# Side-chain changes in a minibinder for a YkgJ family protein

The binder covered a largely helical surface of a YkgJ family cysteine cluster protein from a Candidatus Bathyarchaeota archaeon, where hydrophobic side chains lay among charged ones. All structures and binding outcomes described here came from computation, not experiment.

Target sequence: MGSFTLTGFKFFYPENIKWTCKRCSNCCRDMEVRSRHILLLPGEASRIAKISNMPKNKFSRKSEEGLYRYEILKVEGNCLFLMGHRCSIYDHRPLVCQFYPFTLESNGEALIISLGDPDCPGIGSGPKLMGGYFKVLASAALRFLRD

Starting binder: NRALTRAELNRLLAAGEPVPAEAIAEVFMPAGRSQEEVADAVVEVLENNPGIEADTLRELADRYEARLARDGEETPLGRPIVNNLRLRARRAEQ

The 94-residue binder initially set its third helix against the target's Leu6, Met130, Gly132 and Lys135, and its fifth against Tyr133, Leu137 and Arg143. Both helices met the target's Val136 and Ser139. Each trial altered the running best and was compared with it.

## 1. Positions 44 and 83

Aspartate in place of both Glu44 and Asn83 gave a predicted gain and became the running best. Binder position 44 stayed off the target, while Asp83 kept its contact with the target's Gln98 and added a salt bridge to Arg93. That charge pairing was the likelier cause, although neither change was tested alone.

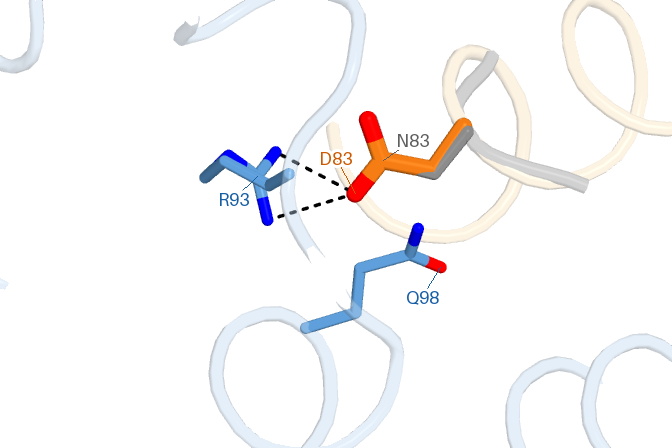
Aspartate in place of Asn83 near Arg93 and Gln98, with the old side chain gray, the new one orange and target residues blue. These views use one predicted model apiece and draw its polar contacts as dashes; the discussion ignores those that don't recur across predictions.

## 2. Position 84

Aspartate in place of Asn84 brought a large predicted loss and was discarded. The amide had hydrogen-bonded to the target's Ser139 and Val136 backbone, whereas the carboxylate only grazed Ala140 and Arg143. Aspartate cannot donate hydrogen bonds, which may have mattered in this arrangement of the interface.

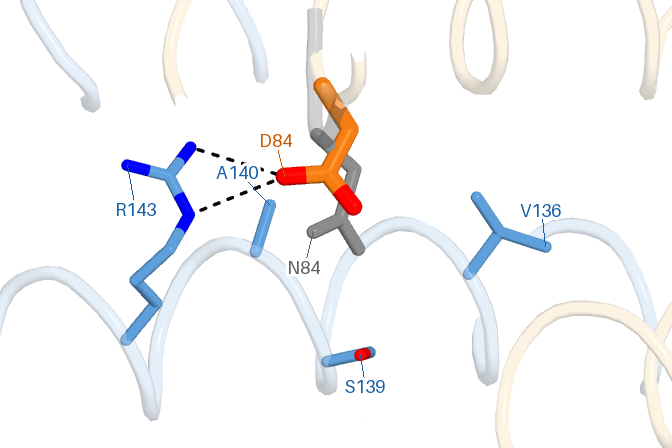
Aspartate in place of Asn84, with the target's Val136, Ser139, Ala140 and Arg143.

## 3. Position 88

Glutamate in place of Arg88 was strongly disfavored by the calculation and was dropped. It exchanged a hydrogen bond to the target's Ser139 for a salt bridge to Arg143, while binder Ile81 lost touch with the target's Val136. The new charge pair apparently did not compensate in this background.

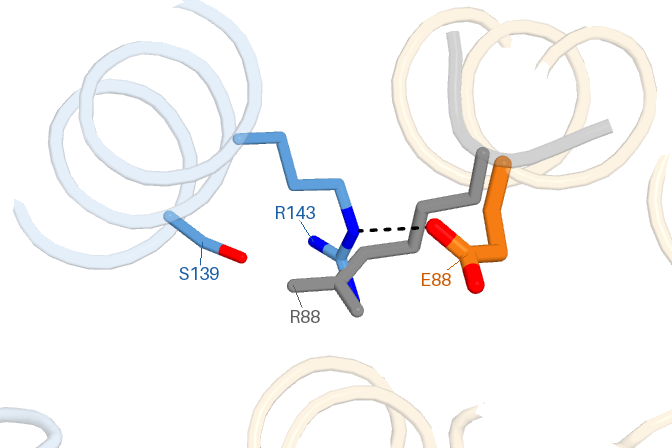
Glutamate in place of Arg88, with the target's Ser139 and Arg143.

## 4. Positions 81 and 84

With aspartate in place of Ile81 and lysine in place of Asn84, the design was expected to be a far weaker binder and was set aside. No reliable complex emerged. Both original residues had met the target's Val136, so placing charges against this hydrophobic spot was a plausible cause.

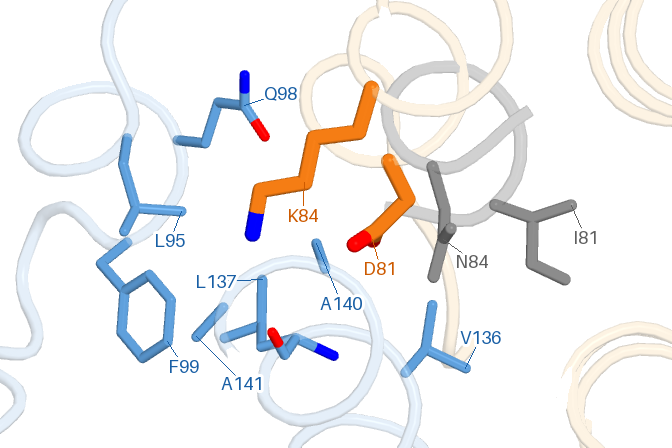
Aspartate in place of Ile81 and lysine in place of Asn84, overlaid on the earlier pose near the target's Val136, Leu137 and Ala140.

## 5. Position 80

Leucine in place of Pro80 produced a predicted gain and was carried forward. It lay against the same target residues, Tyr133, Val136 and Leu137, while binder Pro76 newly reached the target's Trp19 and Thr20. Leucine probably filled this hydrophobic patch better, and it also restored a backbone hydrogen-bond donor to the helix.

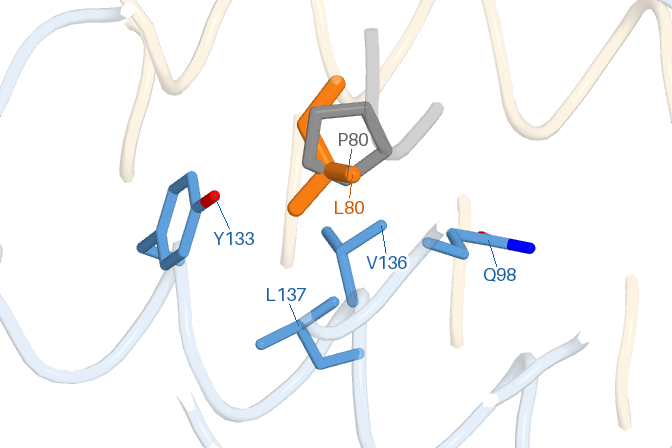
Leucine in place of Pro80, with the target's Gln98, Tyr133, Val136 and Leu137.

## 6. Positions 18, 23, 28 and 84

Valine in place of Pro18, glutamate in place of Ala23, leucine in place of Phe28 and aspartate in place of Asn84 were together favored by the calculation and became the running best. The first three lay away from the interface. Binder Asn84 had by then shifted its hydrogen bonding to the target's Gln98; aspartate gave this up but still touched Val136. With the bonds at stake in trial 2 already gone, aspartate perhaps cost less, but the contacts did not explain the gain.

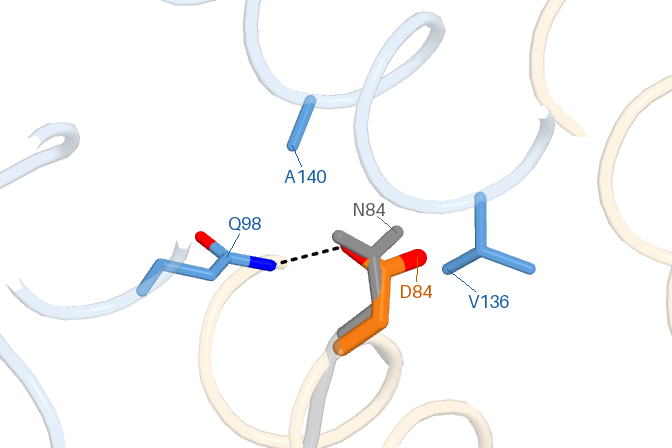
Aspartate in place of Asn84, with the target's Gln98, Val136 and Ala140.

## 7. Positions 43, 76, 84 and 87

Glutamate in place of Val43, valine in place of Pro76, tryptophan in place of Asp84 and threonine in place of Leu87 caused a large predicted loss and were rejected. The binder could not be placed with confidence. All four sites had touched the target, so no single cause stood out, though a charge against the target's Leu6 and Val136 was one candidate.

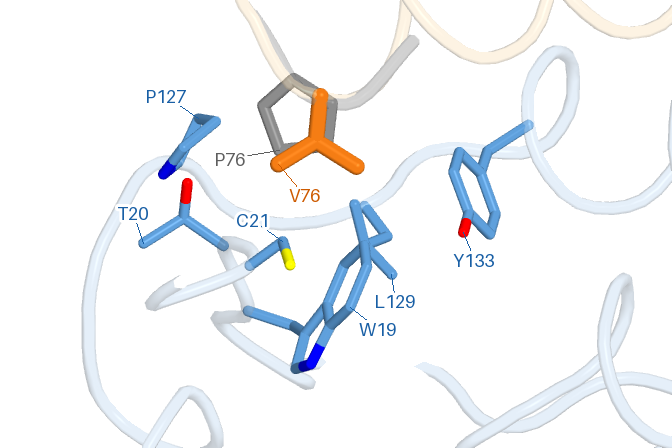
Valine in place of Pro76, overlaid on the earlier pose near the target's Trp19, Thr20, Pro127 and Leu129.

## 8. Positions 43, 46, 83 and 90

Phenylalanine in place of Val43, isoleucine in place of Leu46, histidine in place of Asp83 and glutamate in place of Arg90 were disfavored by the calculation and not retained. Binder Phe43 lost the target's Lys135 and Val136, and neighboring third-helix contacts disappeared, suggesting crowding. Binder His83 gave up the salt bridge to the target's Arg93, while binder Glu90 paired with the target's Arg47 instead of Asp91.

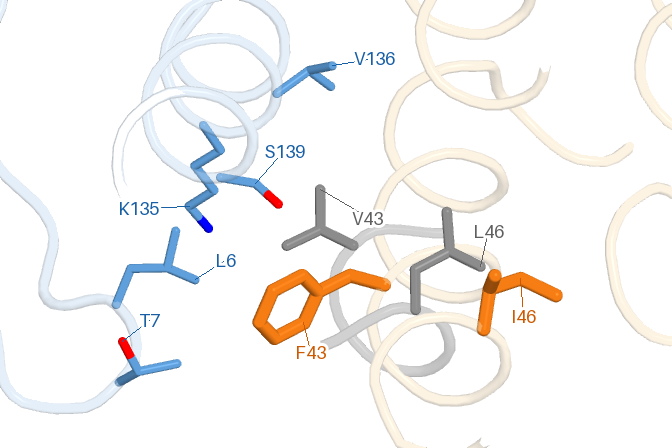
Phenylalanine in place of Val43 and isoleucine in place of Leu46, with the target's Leu6, Lys135, Val136 and Ser139.

## 9. Position 36

A large predicted loss followed from phenylalanine in place of Glu36, and the running best stood. The ring still touched the target's Met130 but could not hydrogen-bond to the Gly132 backbone, and binder Ala39 also left that glycine. The glutamate had probably anchored this end of the helix.

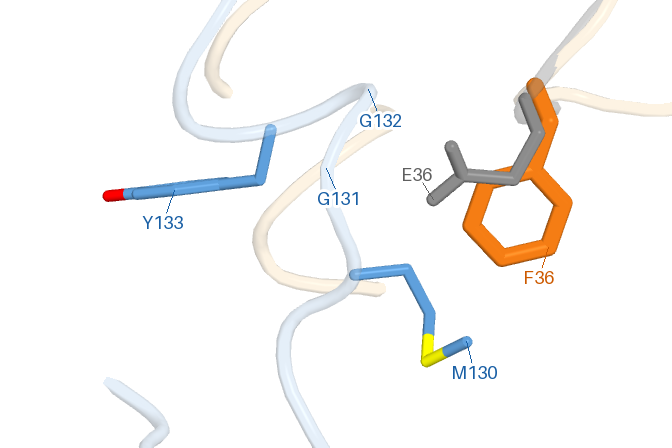
Phenylalanine in place of Glu36, with the target's Met130, Gly131, Gly132 and Tyr133.

## 10. Positions 47, 77, 80 and 87

Threonine in place of Glu47, isoleucine in place of Leu77, aspartate in place of Leu80 and lysine in place of Leu87 were strongly disfavored by the calculation and abandoned. The model found no dependable binding position. Binder Glu47 had bonded to the target's Ser139 and Arg146, and Leu80 had covered the hydrophobic patch. Removing those bonds or burying a charge could each have contributed.

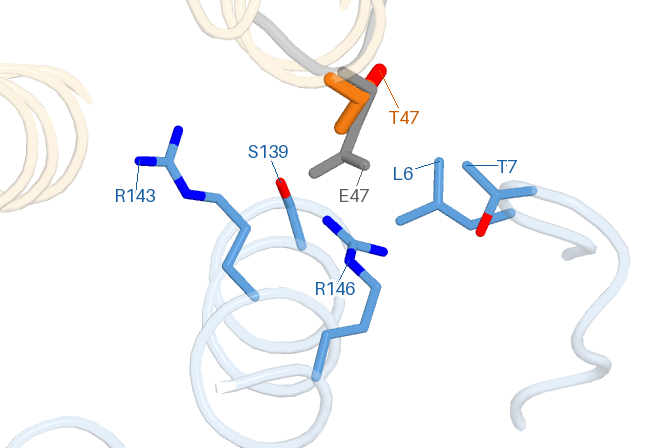
Threonine in place of Glu47, overlaid on the earlier pose near the target's Thr7, Ser139 and Arg146.

## 11. Position 43

Tyrosine in place of Val43 was expected to make a weaker binder and was not kept. It retained the target's Val136 and Ser139 but lost Leu6 and Lys135. As in trial 8, binder Ala39 parted from the target's Gly132, implying that an aromatic ring was too bulky here.

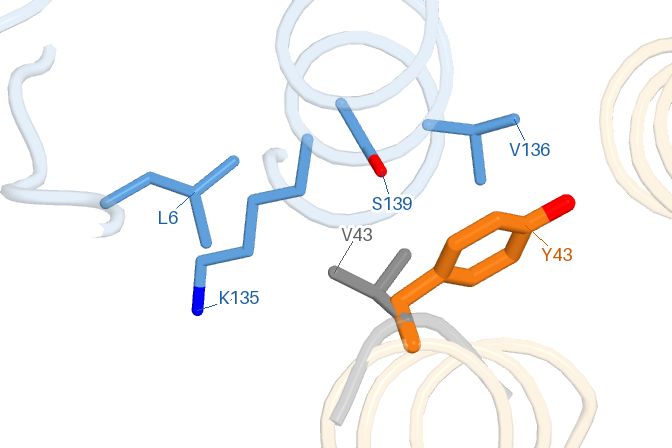
Tyrosine in place of Val43, with the target's Leu6, Lys135, Val136 and Ser139.

## 12. Positions 39, 40, 86 and 91

Aspartate in place of Ala39, alanine in place of Asp40, isoleucine in place of Arg86 and valine in place of Arg91 gave a predicted loss and were discarded. Binder positions 39 and 40 left the target's Gly132 and Lys135, and position 91 lost its salt bridge to the target's Asp147. New contacts, including binder Ile86 against the target's Asp91, seemingly did not make up the difference.

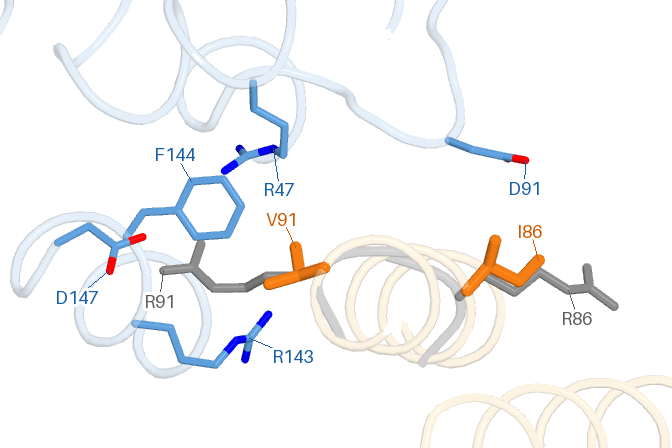
Isoleucine in place of Arg86 and valine in place of Arg91, with the target's Arg47, Asp91, Arg143 and Asp147.

## 13. Positions 80 and 83

Methionine in place of Leu80 and glutamine in place of Asp83 left predicted binding about level, so the running best remained. Methionine covered the same hydrophobic patch, and glutamine hydrogen-bonded to the target's Arg93. The salt bridge there thus appeared replaceable.

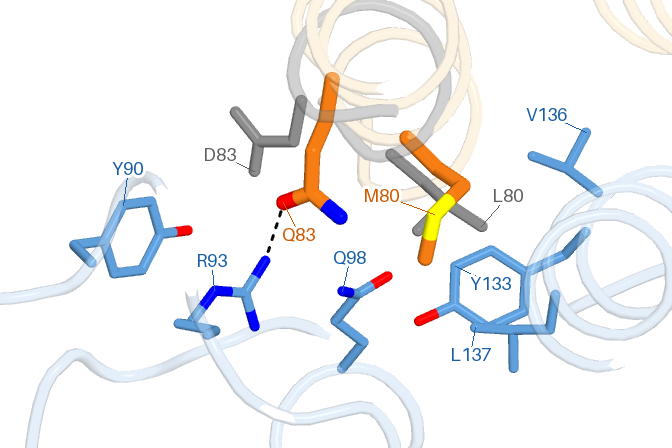
Methionine in place of Leu80 and glutamine in place of Asp83, with the target's Arg93, Tyr133, Val136 and Leu137.

## 14. Position 80

The calculation disfavored tyrosine in place of Leu80, which was dropped. The ring kept leucine's partners and added a hydrogen bond to the target's Gln98, but binder Asp83 and Leu87 lost close contact with the target's Tyr90 and His92, respectively. Its bulk may have displaced the helix.

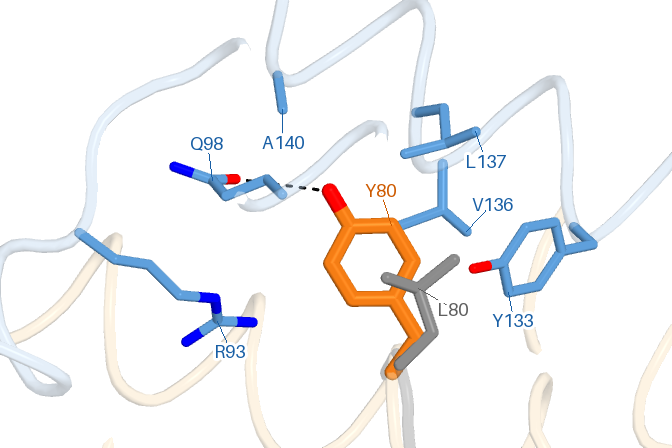
Tyrosine in place of Leu80, with the target's Gln98, Tyr133, Val136 and Leu137.

## 15. Positions 43, 44, 83 and 88

Isoleucine in place of Val43, glutamate in place of Asp44, valine in place of Asp83 and glutamate in place of Arg88 made little predicted difference and were not adopted. Isoleucine preserved valine's contacts, while binder Val83 only brushed the target's Tyr90 and Arg93. Binder Glu88 again paired with the target's Arg143, this time without an overall loss, so its effect seemed to depend on context.

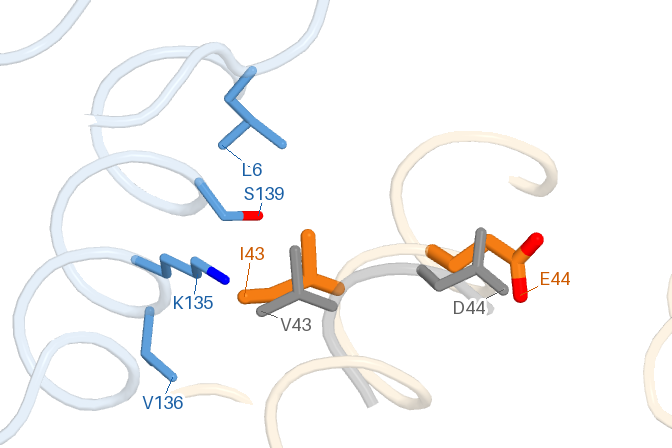
Isoleucine in place of Val43 and glutamate in place of Asp44, with the target's Leu6, Lys135, Val136 and Ser139.

## What the predictions favored

The best design carried the changes from trials 1, 5 and 6. It had a confidently modelled interface and was expected to be a far stronger binder than the starting design.

Final binder: NRALTRAELNRLLAAGEVVPAEEIAEVLMPAGRSQEEVADAVVDVLENNPGIEADTLRELADRYEARLARDGEETPLGRLIVDDLRLRARRAEQ

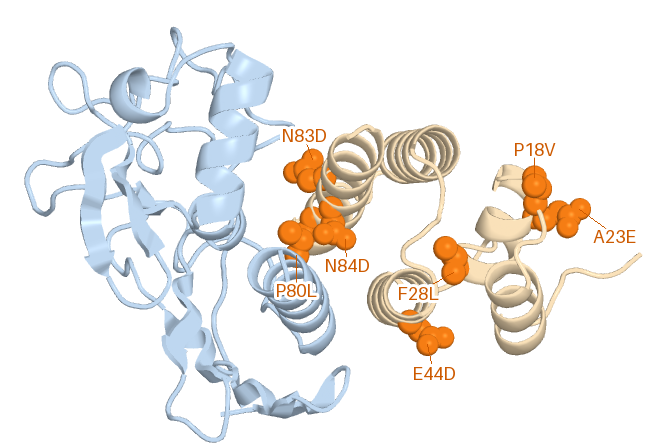
The final complex, with the target pale blue, the binder pale orange and side chains differing from the start as orange spheres.

The predictions favored aliphatic side chains around the target's Val136: valine or isoleucine at binder position 43, and leucine or perhaps methionine at 80. Aromatic rings at either site were disfavored, as were combinations that put a charge there.

Around this core, the calculation favored keeping binder Glu36 against the target's Gly132 backbone. With less certainty, since they were changed only in groups, it supported binder Ala39, Pro76, Leu77 and Leu87 for close contact, and Asp40, Glu47 and Arg91 opposite the target's Lys135, Arg146 and Asp147. Aspartate suited binder position 83, near the target's Arg93, without appearing essential. Acidic residues at binder positions 84 and 88 were tolerated only alongside other changes, and a new salt bridge or hydrogen bond was best avoided where it came at the expense of the surrounding fit.